# Nanobody substitutions against a Xanthomonadales antibiotic biosynthesis monooxygenase

The target is an antibiotic biosynthesis monooxygenase from Xanthomonadales, and the binder is a nanobody.

Target sequence, numbered sequentially from its first residue: MSAGDAGIGLVVLYRWRLRPGAEDAFVQAWREITETLLRHGSFGSRLHRGDDGLWYGYAQWPDAATRAAATAAGAVDPALFARMSACIEASFPEIALAPVADLLRLPHNPTPG

Starting nanobody, numbered in the same sequential way: QVQLQESGGGLVAAGGSLRLSCAASGNTFFINADGWYRQAPGKERELVASIFFMGFGFYADSVKGRFTISRDNAKNTVYLAMASLKPEDTAVYYCAASTTVRPTGGFLQEEDYEYWGQGTQVTVSS

A model of the two together, with the target as the first chain:
């Protein structure tokens, strides 16, 4: 399956260095921000702790226009943004990625019931 | 160091639109926030809009719904799209950049911005 067949037109890679001790608060704020963005057209994201000591976010969107409407137009509450930013020592430039090929395979995770 | 240069100002009739640009050069790697400020004659400089990591934009109440801040990372350029302009928007507009990501009590304060452009005049005629 080509990457375009899944409807993902944009991927954004984020990189952060967090203040020591702020990791749990960052994850909590990141979850709330991600939930807000999901209500505004995001295809979600994954958050990772790198073995280089940085934290990485991998976010999927249908396109750049949908992302801009969600982020630049103020969909995220300022207080929630402030909670996330208070955890960050450095935020490195984001990298916009155009999907080219997608061979990801998620593990099976059956729903109870 | 970082150098900022505004462009796109000018004279426009009320109800019109302008797009300001702020080109950044130099060591921009650690810039975490950009802002647009404006100063009208006889008034204090005020925040108009800010854009942070992840592209989150925030606006002064007086411009919400009319102005949009955006960033083109490939060009190291921040934009302020201004629509439905009013005579009250007449001011010198300054772009600013900061390495700070931990706003106290909300957003960054003016003193948190380390780098400033020289300003571009926007005049809105009635």
């Amino acid at each position: 399956m080509s990457a375009g067949d899944a409807g993902i037109g944009l991927v954004v890679l984020y990189r952060w260095r967090l203040r020591p001790g702020a990791e749990d608060a960052f994850v909590q704020a990141w979850r709330e921000i991600t939930e807000t963005l999901l209500r505004h057209g995001s295809f979600g994201s994954r958050l990772h702790r790198g073995d280089d000591g940085l934290w990485y976010g991998y976010a999927q969107w249908p396109d750049a226009a949908t992302r801009a409407a969600a982020t630049a137009a103020g969909a995220v509450d300022p207080a929630l943004f402030a909670r996330m930013s208070a955890c960050i020592e450095a935020s490195f430039p984001e990298i916009a990625l155009a999907p080219v090929a997608d061979l990801l395979r998620l593990p099976h995770n059956p729903t109870p019931g | 160091q970082v150098q900022l240069q505004e462009s796109g100002g000018g004279l426009v009739a009320a109800g019109g639109s302008l797009r300001l640009s702020c080109a950044a050069s130099g060591n921009t790697f650690f810039i975490n926030a950009d802002g647009w400020y404006r100063q009208a004659p006889g008034k204090e400089r005020e925040l108009v809009a800010s854009i942070f990591f992840m592209g989150f934009g925030f606006y002064a109440d007086s411009v919400k719904g009319r102005f949009t801040i955006s960033r083109d990372n490939a060009k190291n350029t921040v934009y302020l799209a201004m629509a439905s302009l009013k005579p009250e928007d007449t001011a010198v507009y300054y772009c600013a950049a900061s390495t700070t990501v931990r706003p106290t009590g909300g957003f960054l304060q003016e003193e948190d911005y380390e780098y400033w452009g020289q300003g571009t005049q926007v005049t809105v005629s009635s």

No binding was measured for anything described here; the structures and the effects on binding are all computed.

## Phe53Trp/Arg102Tyr

Introduce Phe53Trp/Arg102Tyr into the starting nanobody and what you get is a predicted decline in binding. In the parent, Phe53 in CDR2 packs against target residues Phe81, Met84, Ser85 and Ile88. Trp53 keeps all four and adds Trp16 and Ser91. In CDR3, Arg102 lies against target Ala86 but close to the like-charged target Arg19; Tyr102 packs on Ser85 instead. The contacts do not explain the decline, since the larger ring touches more of the target. The parent remains the starting design.

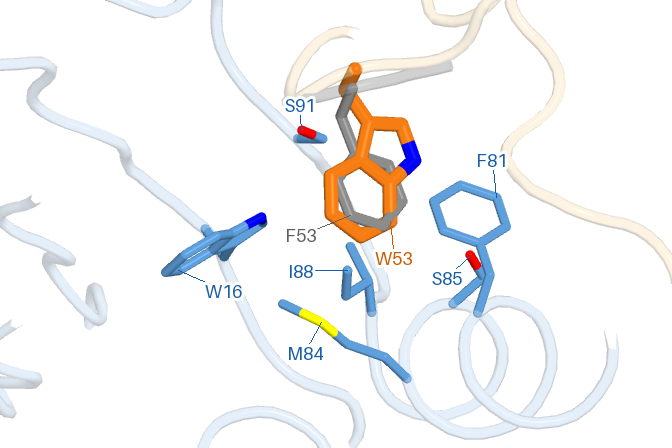
Close-up of Phe53Trp, with the old side chain in gray, the new one in orange and target residues Trp16, Phe81, Met84, Ser85, Ile88 and Ser91 in blue. Each close-up shows one of several predicted models, with close polar atoms joined by dashes; the text follows the consensus of the predictions, so the two can differ.

## Phe52Asp/Val101His/Pro103Asp

It is the Phe52Asp/Val101His/Pro103Asp mutant whose binding is assessed here, and that binding is predicted to be far weaker than the parent's. Phe52 in CDR2 packs on target Phe81, and Val101 in CDR3 on target Ile88, while Pro103 only grazes Ser85. The modelled complex of the mutant is too uncertain to assign new contacts. A likely factor is the exchange of greasy side chains for charged or polar ones beside a nonpolar surface, though the three substitutions cannot be separated. The parent is unchanged.

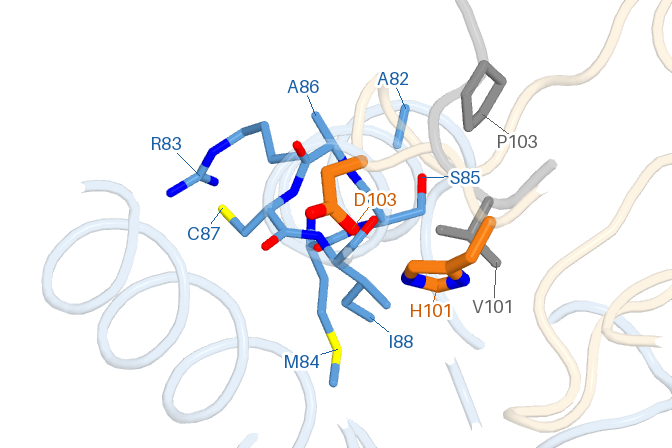
Close-up of Val101His and Pro103Asp, with the mutant laid onto the earlier design's pose beside target residues Ala82, Arg83, Met84, Ser85, Ala86, Cys87 and Ile88.

## Gly55Asp/Phe56Ile

Once Gly55Asp/Phe56Ile is made, the interaction with the target is predicted to be strengthened. Both residues sit in CDR2. Gly55 offers only a backbone hydrogen bond to target Thr71; Asp55 keeps it and adds a salt bridge to target Arg67, at the cost of lying near the like-charged Glu94. Phe56 packs on Ile33, Leu37, Thr71, Val76 and Phe81, whereas the smaller Ile56 keeps only Val76 and Phe81. Met54 also loses its backbone hydrogen bond to Arg67. The new opposite-charge pairing probably helps, but the two substitutions were not tested apart. Asp55 and Ile56 are carried forward in the new parent.

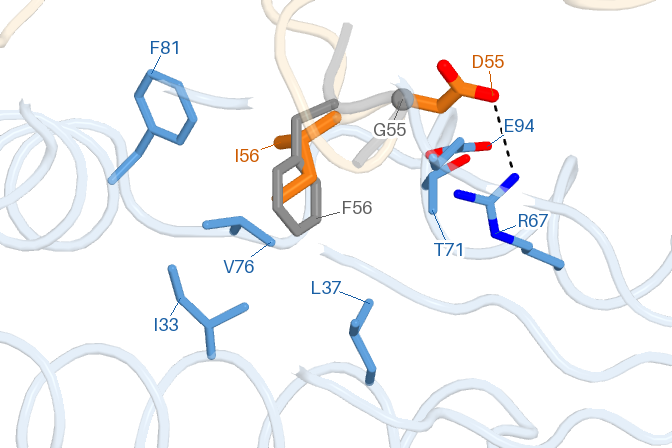
Close-up of Phe56Ile and Gly55Asp beside target residues Ile33, Leu37, Arg67, Thr71, Val76, Phe81 and Glu94.

## Asp55Asn/Ile56Met/Pro103Val/Gly106Ser

Once Asp55Asn/Ile56Met/Pro103Val/Gly106Ser is made, the binder is predicted to grip the target about as tightly as the parent does. Asn55 gives up the salt bridge to target Arg67 but still packs there, and it gains hydrogen bonds to Thr71 and Ala72. Met56 retains Val76 and Phe81 and adds Thr71. In CDR3, Val103 packs on Ala82 and Ser85, with a backbone hydrogen bond to Ser85, where Pro103 made only marginal contact. Ser106, like Gly106, is peripheral. Outside the loops, binder Asn73 loses a hydrogen bond to target Glu94. These gains and losses may offset one another. The parent stays as it was.

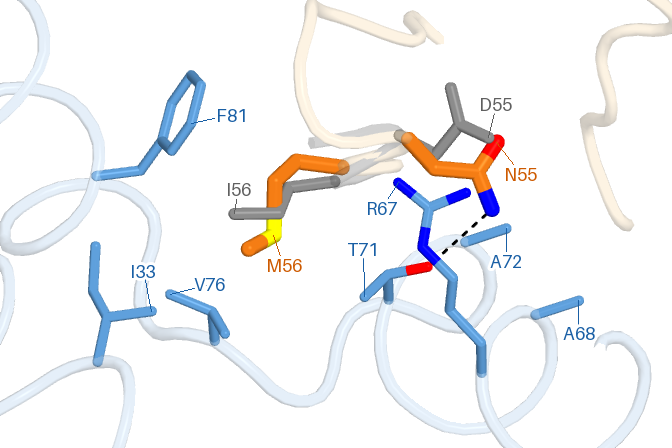
Close-up of Asp55Asn and Ile56Met beside target residues Ile33, Arg67, Ala68, Thr71, Ala72, Val76 and Phe81.

## Phe29Trp/Asp55His/Gly57Tyr

When Phe29Trp/Asp55His/Gly57Tyr is introduced into the parent, binding to the target is predicted to be greatly weakened. The modelled binder settles in a different pose. Phe29 in CDR1 packs on target Pro93, but Trp29 has no lasting contact. His55 exchanges the Arg67 salt bridge and the Thr71 hydrogen bond for packing on Tyr14, Trp30, Phe81 and Met84. Gly57 pairs backbone to backbone with Thr71; Tyr57 instead reaches Ser91, Phe92 and Pro93. The bulk of Tyr57 in place of glycine may contribute to the shift, but the trial does not isolate it. The parent is retained.

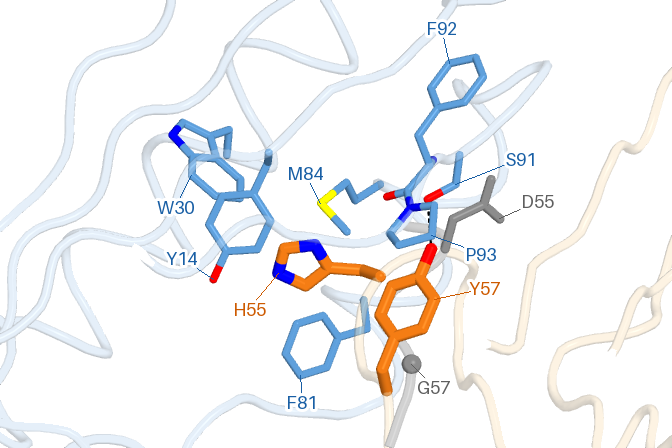
Close-up of Asp55His and Gly57Tyr, with the old binder laid onto the new pose beside target residues Tyr14, Trp30, Phe81, Met84, Ser91, Phe92 and Pro93.

## Phe53Leu/Gly57Pro/Gly105Arg

A change is made to the binder: Phe53Leu/Gly57Pro/Gly105Arg. The predicted outcome for binding is a large decline. The parent's Phe53 packs on target Phe81, Met84, Ser85 and Ile88, Gly57 pairs through its backbone with Thr71, and Gly105 in CDR3 lies at the edge of Ser85 and Ala86. No reliable arrangement emerges for the mutant. Proline lacks the backbone N–H that other residues have, which may disturb the pairing at position 57, but the other two substitutions could matter as well. None is kept.

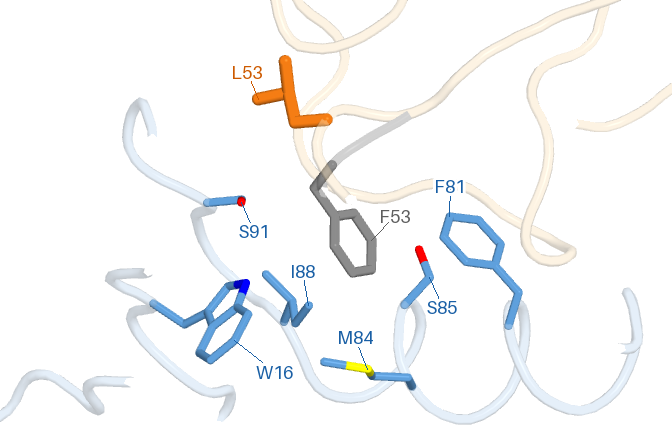
Close-up of Phe53Leu, with the mutant laid onto the earlier design's pose beside target residues Trp16, Phe81, Met84, Ser85, Ile88 and Ser91.

## Met54Phe/Gly57Trp/Pro103Trp

Introduce Met54Phe/Gly57Trp/Pro103Trp and what you get is a large predicted decline in binding. Met54 in CDR2 packs on target Tyr14, Trp16 and Met84; Gly57 keeps its backbone pairing with Thr71; Pro103 lies loosely near Arg19 and Ala86. The model cannot place the mutant with confidence. Three aromatic side chains arrive together, two of them much larger than what they replace, so crowding is a plausible cause. The parent does not change.

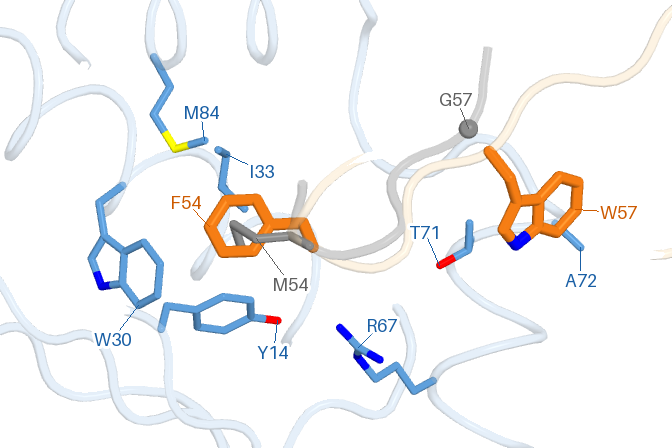
Close-up of Met54Phe and Gly57Trp beside target residues Tyr14, Trp30, Ile33, Arg67, Thr71, Ala72 and Met84.

## Phe52Gly/Ile56Leu/Tyr59Val/Pro103Met

It is the Phe52Gly/Ile56Leu/Tyr59Val/Pro103Met mutant whose binding is assessed here, and that binding is predicted to be on par with the parent's. Gly52 leaves only a trace of the packing on target Phe81. Leu56 keeps Val76 and Phe81 and adds Thr71. Val59 loses both the side-chain hydrogen bond to the backbone of Ala72 and the packing on Gly74 made by Tyr59. Met103, however, packs on Phe81 and forms a backbone hydrogen bond to Ser85. The new CDR3 contacts may compensate for those lost in CDR2. The parent carries on unaltered.

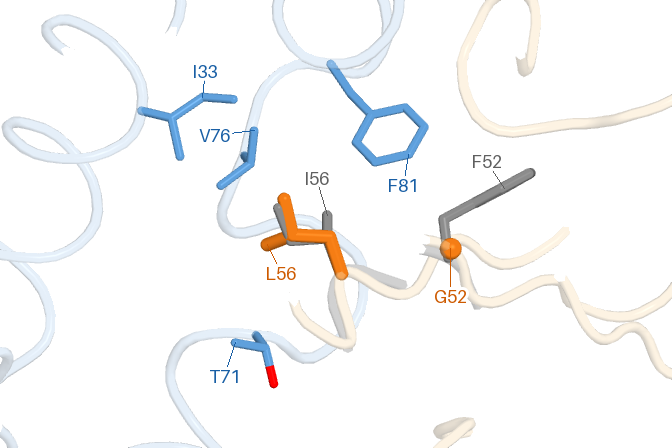
Close-up of Ile56Leu and Phe52Gly beside target residues Ile33, Thr71, Val76 and Phe81.

## Phe53Leu/Phe58Ser/Thr104Ala/Gly105Phe

Once Phe53Leu/Phe58Ser/Thr104Ala/Gly105Phe is made, the interaction with the target is predicted to be severely undermined. Phe53 packs on target Phe81, Met84, Ser85 and Ile88, and Phe58, also in CDR2, on Pro78 and Phe81. Thr104 and Gly105 are marginal CDR3 neighbors of the target. The mutant's contacts cannot be read from its uncertain model. Smaller side chains at 53 and 58 probably reduce nonpolar packing, though the CDR3 substitutions may share the blame. The parent is kept.

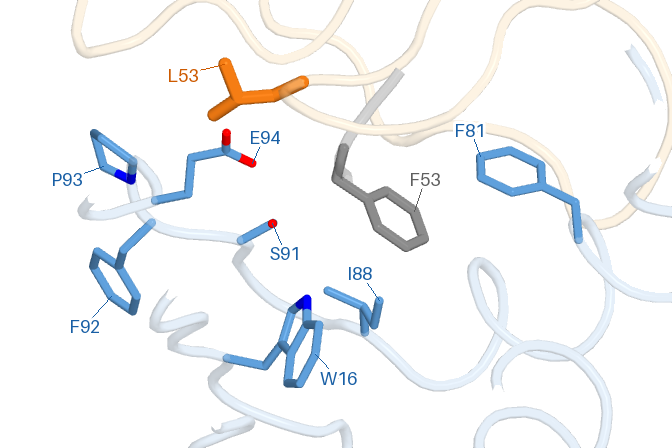
Close-up of Phe53Leu, with the mutant laid onto the earlier design's pose beside target residues Trp16, Phe81, Ile88, Ser91, Phe92, Pro93 and Glu94.

## Phe29Gly/Phe52Arg/Val101Ile

Once Phe29Gly/Phe52Arg/Val101Ile is made, the binder is predicted to grip the target far more loosely than the parent does. Phe29 packs on target Pro93 and Phe52 on Phe81, while Val101 is a loose neighbor of Arg19, Ile88 and Glu89. The replacements have no dependable placement. Charged Arg52 is poorly matched to the aromatic Phe81 site and may be a cause, but it is not isolated. The parent remains.

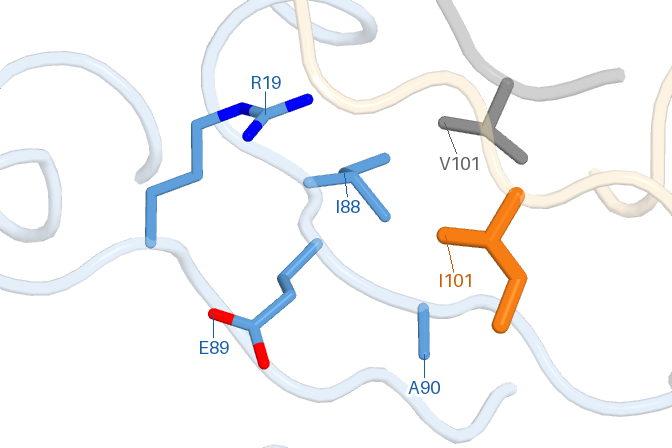
Close-up of Val101Ile beside target residues Arg19, Ile88, Glu89 and Ala90.

## Phe52Arg/Ile56Asp/Phe58Thr/Gly106Leu

When Phe52Arg/Ile56Asp/Phe58Thr/Gly106Leu is introduced into the parent, binding to the target is predicted to be greatly weakened. The first three positions form a nonpolar CDR2 patch: Phe52 meets target Phe81, Ile56 meets Val76 and Phe81, and Phe58 meets Pro78 and Phe81. Gly106 in CDR3 scarcely reaches Ala82. The mutant yields no trustworthy complex. Placing two charges and a smaller polar residue in this patch likely harms packing, with Leu106 an unresolved extra. The parent is not replaced.

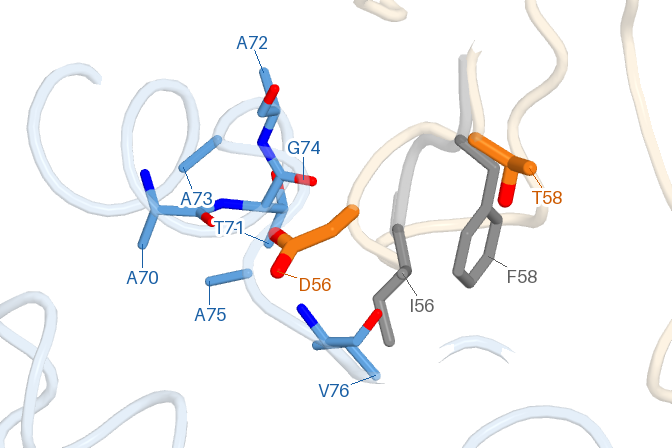
Close-up of Phe58Thr and Ile56Asp, with the mutant laid onto the earlier design's pose beside target residues Ala70, Thr71, Ala72, Ala73, Gly74, Ala75 and Val76.

## Met54Tyr/Tyr59Val/Pro103Gln

A change is made to the binder: Met54Tyr/Tyr59Val/Pro103Gln. The predicted outcome for binding is a large decline. Tyr54 keeps target Tyr14 and Met84, loses Trp16 and gains Ile33 and Phe81. Val59 drops the hydrogen bond to the backbone of Ala72, and Gln103 remains peripheral. Elsewhere, Asp55 loses its backbone hydrogen bond to Thr71 and Phe29 leaves Pro93, while binder Asn32 gains contacts with Ser91 and Pro93. Bulkier Tyr54 may disturb its neighbors, but the contact changes do not settle the cause. The parent stands.

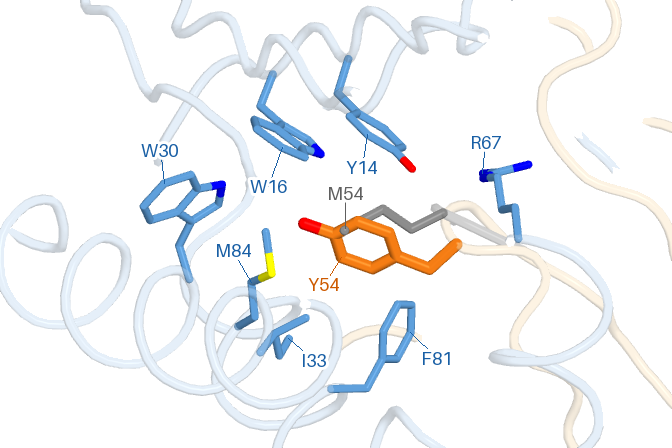
Close-up of Met54Tyr beside target residues Tyr14, Trp16, Trp30, Ile33, Arg67, Phe81 and Met84.

## Phe29Leu/Met54Trp/Gly57Leu

Introduce Phe29Leu/Met54Trp/Gly57Leu and what you get is a large predicted decline in binding. In the parent, Phe29 packs on target Pro93, Met54 fits against Tyr14, Trp16 and Met84, and Gly57 pairs with the backbone of Thr71. The new side chains cannot be located reliably. The added bulk at 54 and 57 is a possible reason, with Leu29 not excluded. No substitution is carried forward.

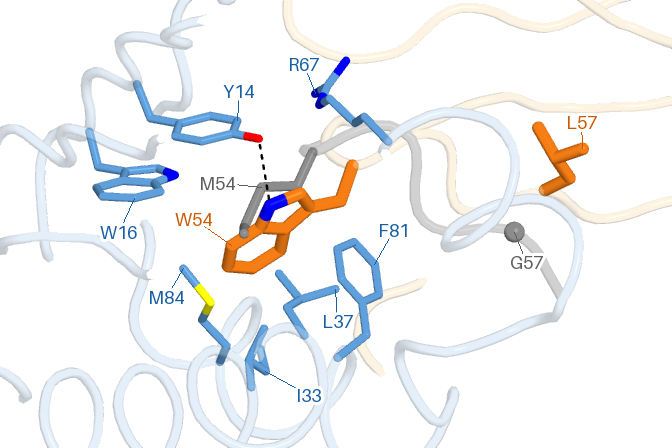
Close-up of Met54Trp and Gly57Leu beside target residues Tyr14, Trp16, Ile33, Leu37, Arg67, Phe81 and Met84.

## Asp55Ser/Val101Pro

It is the Asp55Ser/Val101Pro mutant whose binding is assessed here, and that binding is predicted to be far weaker than the parent's. Asp55 forms the salt bridge with target Arg67 and a backbone hydrogen bond to Thr71; Val101 lies near Arg19, Ile88 and Glu89. The mutant's own contacts remain unresolved. Uncharged Ser55 cannot form the salt bridge, which may contribute, but Pro101 changes CDR3 at the same time. The parent is unchanged.

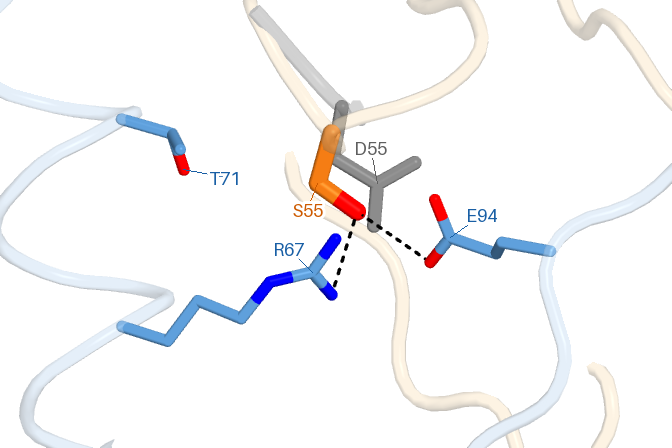
Close-up of Asp55Ser beside target residues Arg67, Thr71 and Glu94.

## Phe53Leu/Gly105Leu/Phe107Asn

Once Phe53Leu/Gly105Leu/Phe107Asn is made, the interaction with the target is predicted to be undermined. Leu53 holds on to target Phe81 and gains Ser91, but loses Met84, Ser85 and Ile88. Leu105 has no stable contact, and Asn107 loses the packing of Phe107 on Pro78 and Phe81. Nearby, Met54 trades Trp16 for Trp30. Reduced nonpolar packing at 53 and 107 is a likely reason, shared between them. The parent is retained.

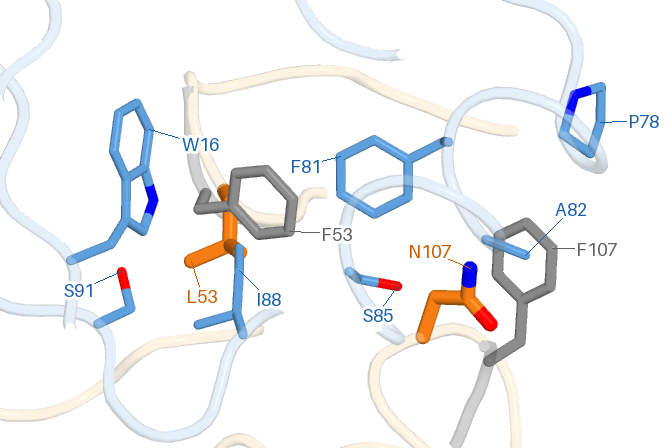
Close-up of Phe53Leu and Phe107Asn beside target residues Trp16, Pro78, Phe81, Ala82, Ser85, Ile88 and Ser91.

## Phe52Glu/Phe53Val/Met54Ile/Gly57Tyr

Once Phe52Glu/Phe53Val/Met54Ile/Gly57Tyr is made, the binder is predicted to grip the target far more loosely than the parent does. The four substitutions span CDR2, where Phe52 and Phe53 pack on target Phe81, Met54 on Tyr14, Trp16 and Met84, and Gly57 pairs with Thr71. The resulting model is not firm enough to show replacement contacts. A negative charge at 52 suits the nonpolar neighborhood poorly, but no single substitution can be held responsible. The parent continues.

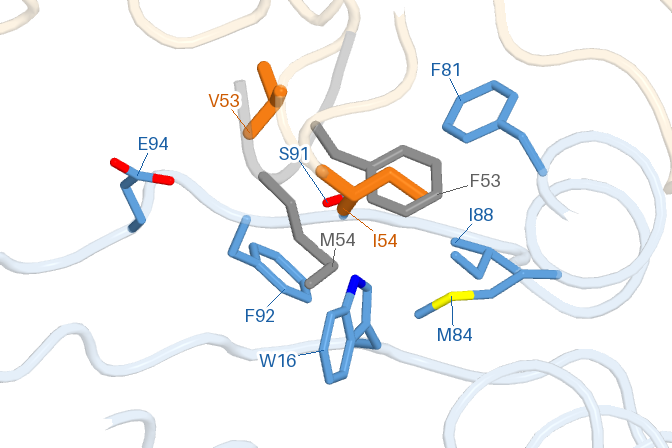
Close-up of Met54Ile and Phe53Val, with the mutant laid onto the earlier design's pose beside target residues Trp16, Phe81, Met84, Ile88, Ser91, Phe92 and Glu94.

## Phe29Asp/Phe53Ile/Thr100Arg

When Phe29Asp/Phe53Ile/Thr100Arg is introduced into the parent, binding to the target is predicted to be improved. Asp29 still packs on target Pro93. Ile53 keeps Phe81 but gives up Met84, Ser85 and Ile88. Position 100 in CDR3 has no steady contact before or after. Binder Phe30 gains packing on Phe92. These contacts do not clearly explain the gain, and its source among the three is unknown. Asp29, Ile53 and Arg100 join Asp55 and Ile56 in the new parent.

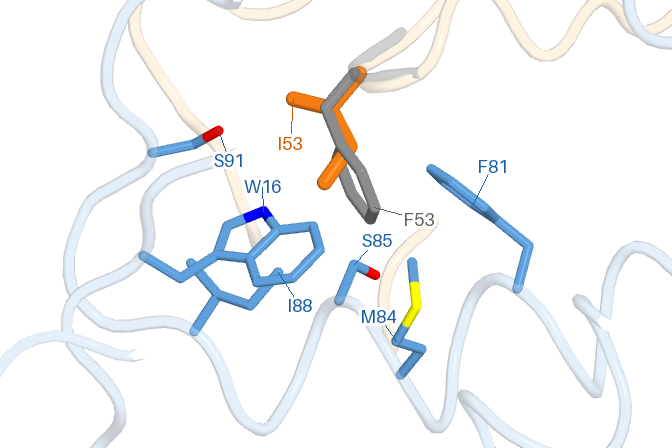
Close-up of Phe53Ile beside target residues Trp16, Phe81, Met84, Ser85, Ile88 and Ser91.

## Asp34Thr/Gly57Ala/Pro103Val/Gln109Lys

A change is made to the binder: Asp34Thr/Gly57Ala/Pro103Val/Gln109Lys. The predicted outcome for binding is an improvement. Ala57 preserves the backbone pairing with target Thr71 and adds packing on Ala72. Val103 packs on Phe81 and Ala82 and makes a backbone hydrogen bond to Ser85, where Pro103 has no steady contact. Asp55 also packs on Thr71. Positions 34 in CDR1 and 109 in CDR3 do not touch the target in either design. The added small nonpolar contacts at 57 and 103 may help, but their shares are not resolved. All four substitutions are carried forward.

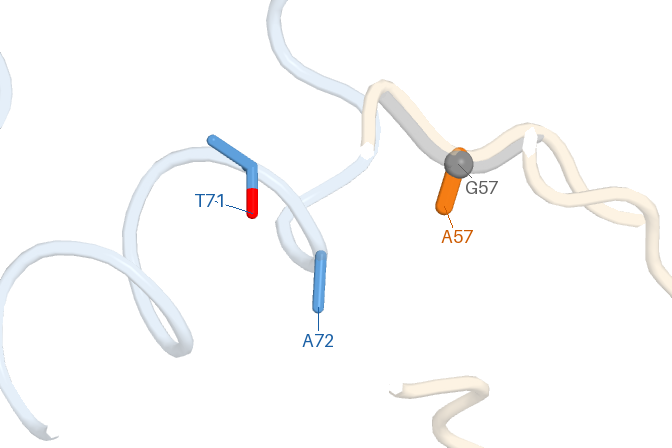
Close-up of Gly57Ala beside target residues Thr71 and Ala72.

## The final design

This last mutant is the best design overall, with predicted binding far stronger than that of the starting nanobody. It carries Asp29, Thr34, Ile53, Asp55, Ile56, Ala57, Arg100, Val103 and Lys109.

Final nanobody sequence: QVQLQESGGGLVAAGGSLRLSCAASGNTDFINATGWYRQAPGKERELVASIFIMDIAFYADSVKGRFTISRDNAKNTVYLAMASLKPEDTAVYYCAASTRVRVTGGFLKEEDYEYWGQGTQVTVSS

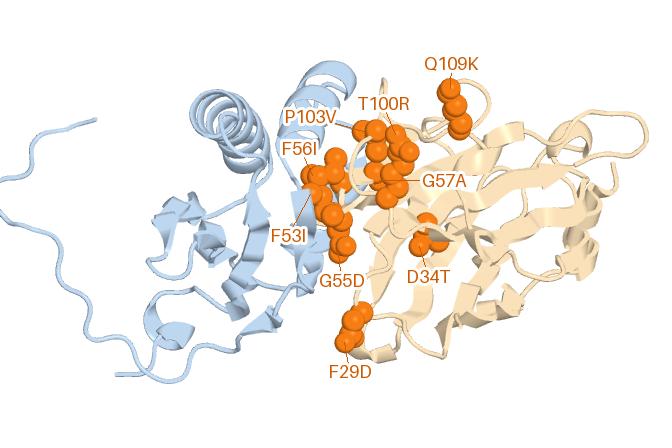
The whole final complex, with the target in pale blue, the binder in pale orange and the side chains that differ from the start as orange spheres.

## What this target wants from a binder

The predictions favor a CDR2-centered interface with nonpolar side chains around target Phe81. Binder position 56 accepts Ile, Leu or Met in the better-ranked mutants, while Asp there accompanies a large decline. Phe58 is best kept: both smaller polar replacements come with large losses, though never alone. Position 52 is less strict, since Gly appears in a mutant that holds its ground, but every charged replacement falls within a large decline. At 53, Ile occurs in an improved design while Trp, Leu and Val occur in weaker ones, a preference the contacts do not explain.

Met54 suits the pocket of target Tyr14, Trp16 and Met84; Phe, Tyr, Trp and Ile all accompany large losses. Asp55 is favored for its salt bridge to Arg67, although Asn can stand in within a mutant of equal standing. Position 57 needs to be small, Gly or Ala, to keep the pairing with Thr71; larger residues and Pro are best avoided.

In CDR3, Val or Met at 103 can add packing and a backbone hydrogen bond to Ser85, whereas Asp, Trp and Gln appear only in much weaker mutants. Val101 is safest unchanged. Because nearly every lesson comes from combined substitutions, each is a predicted preference rather than an isolated effect.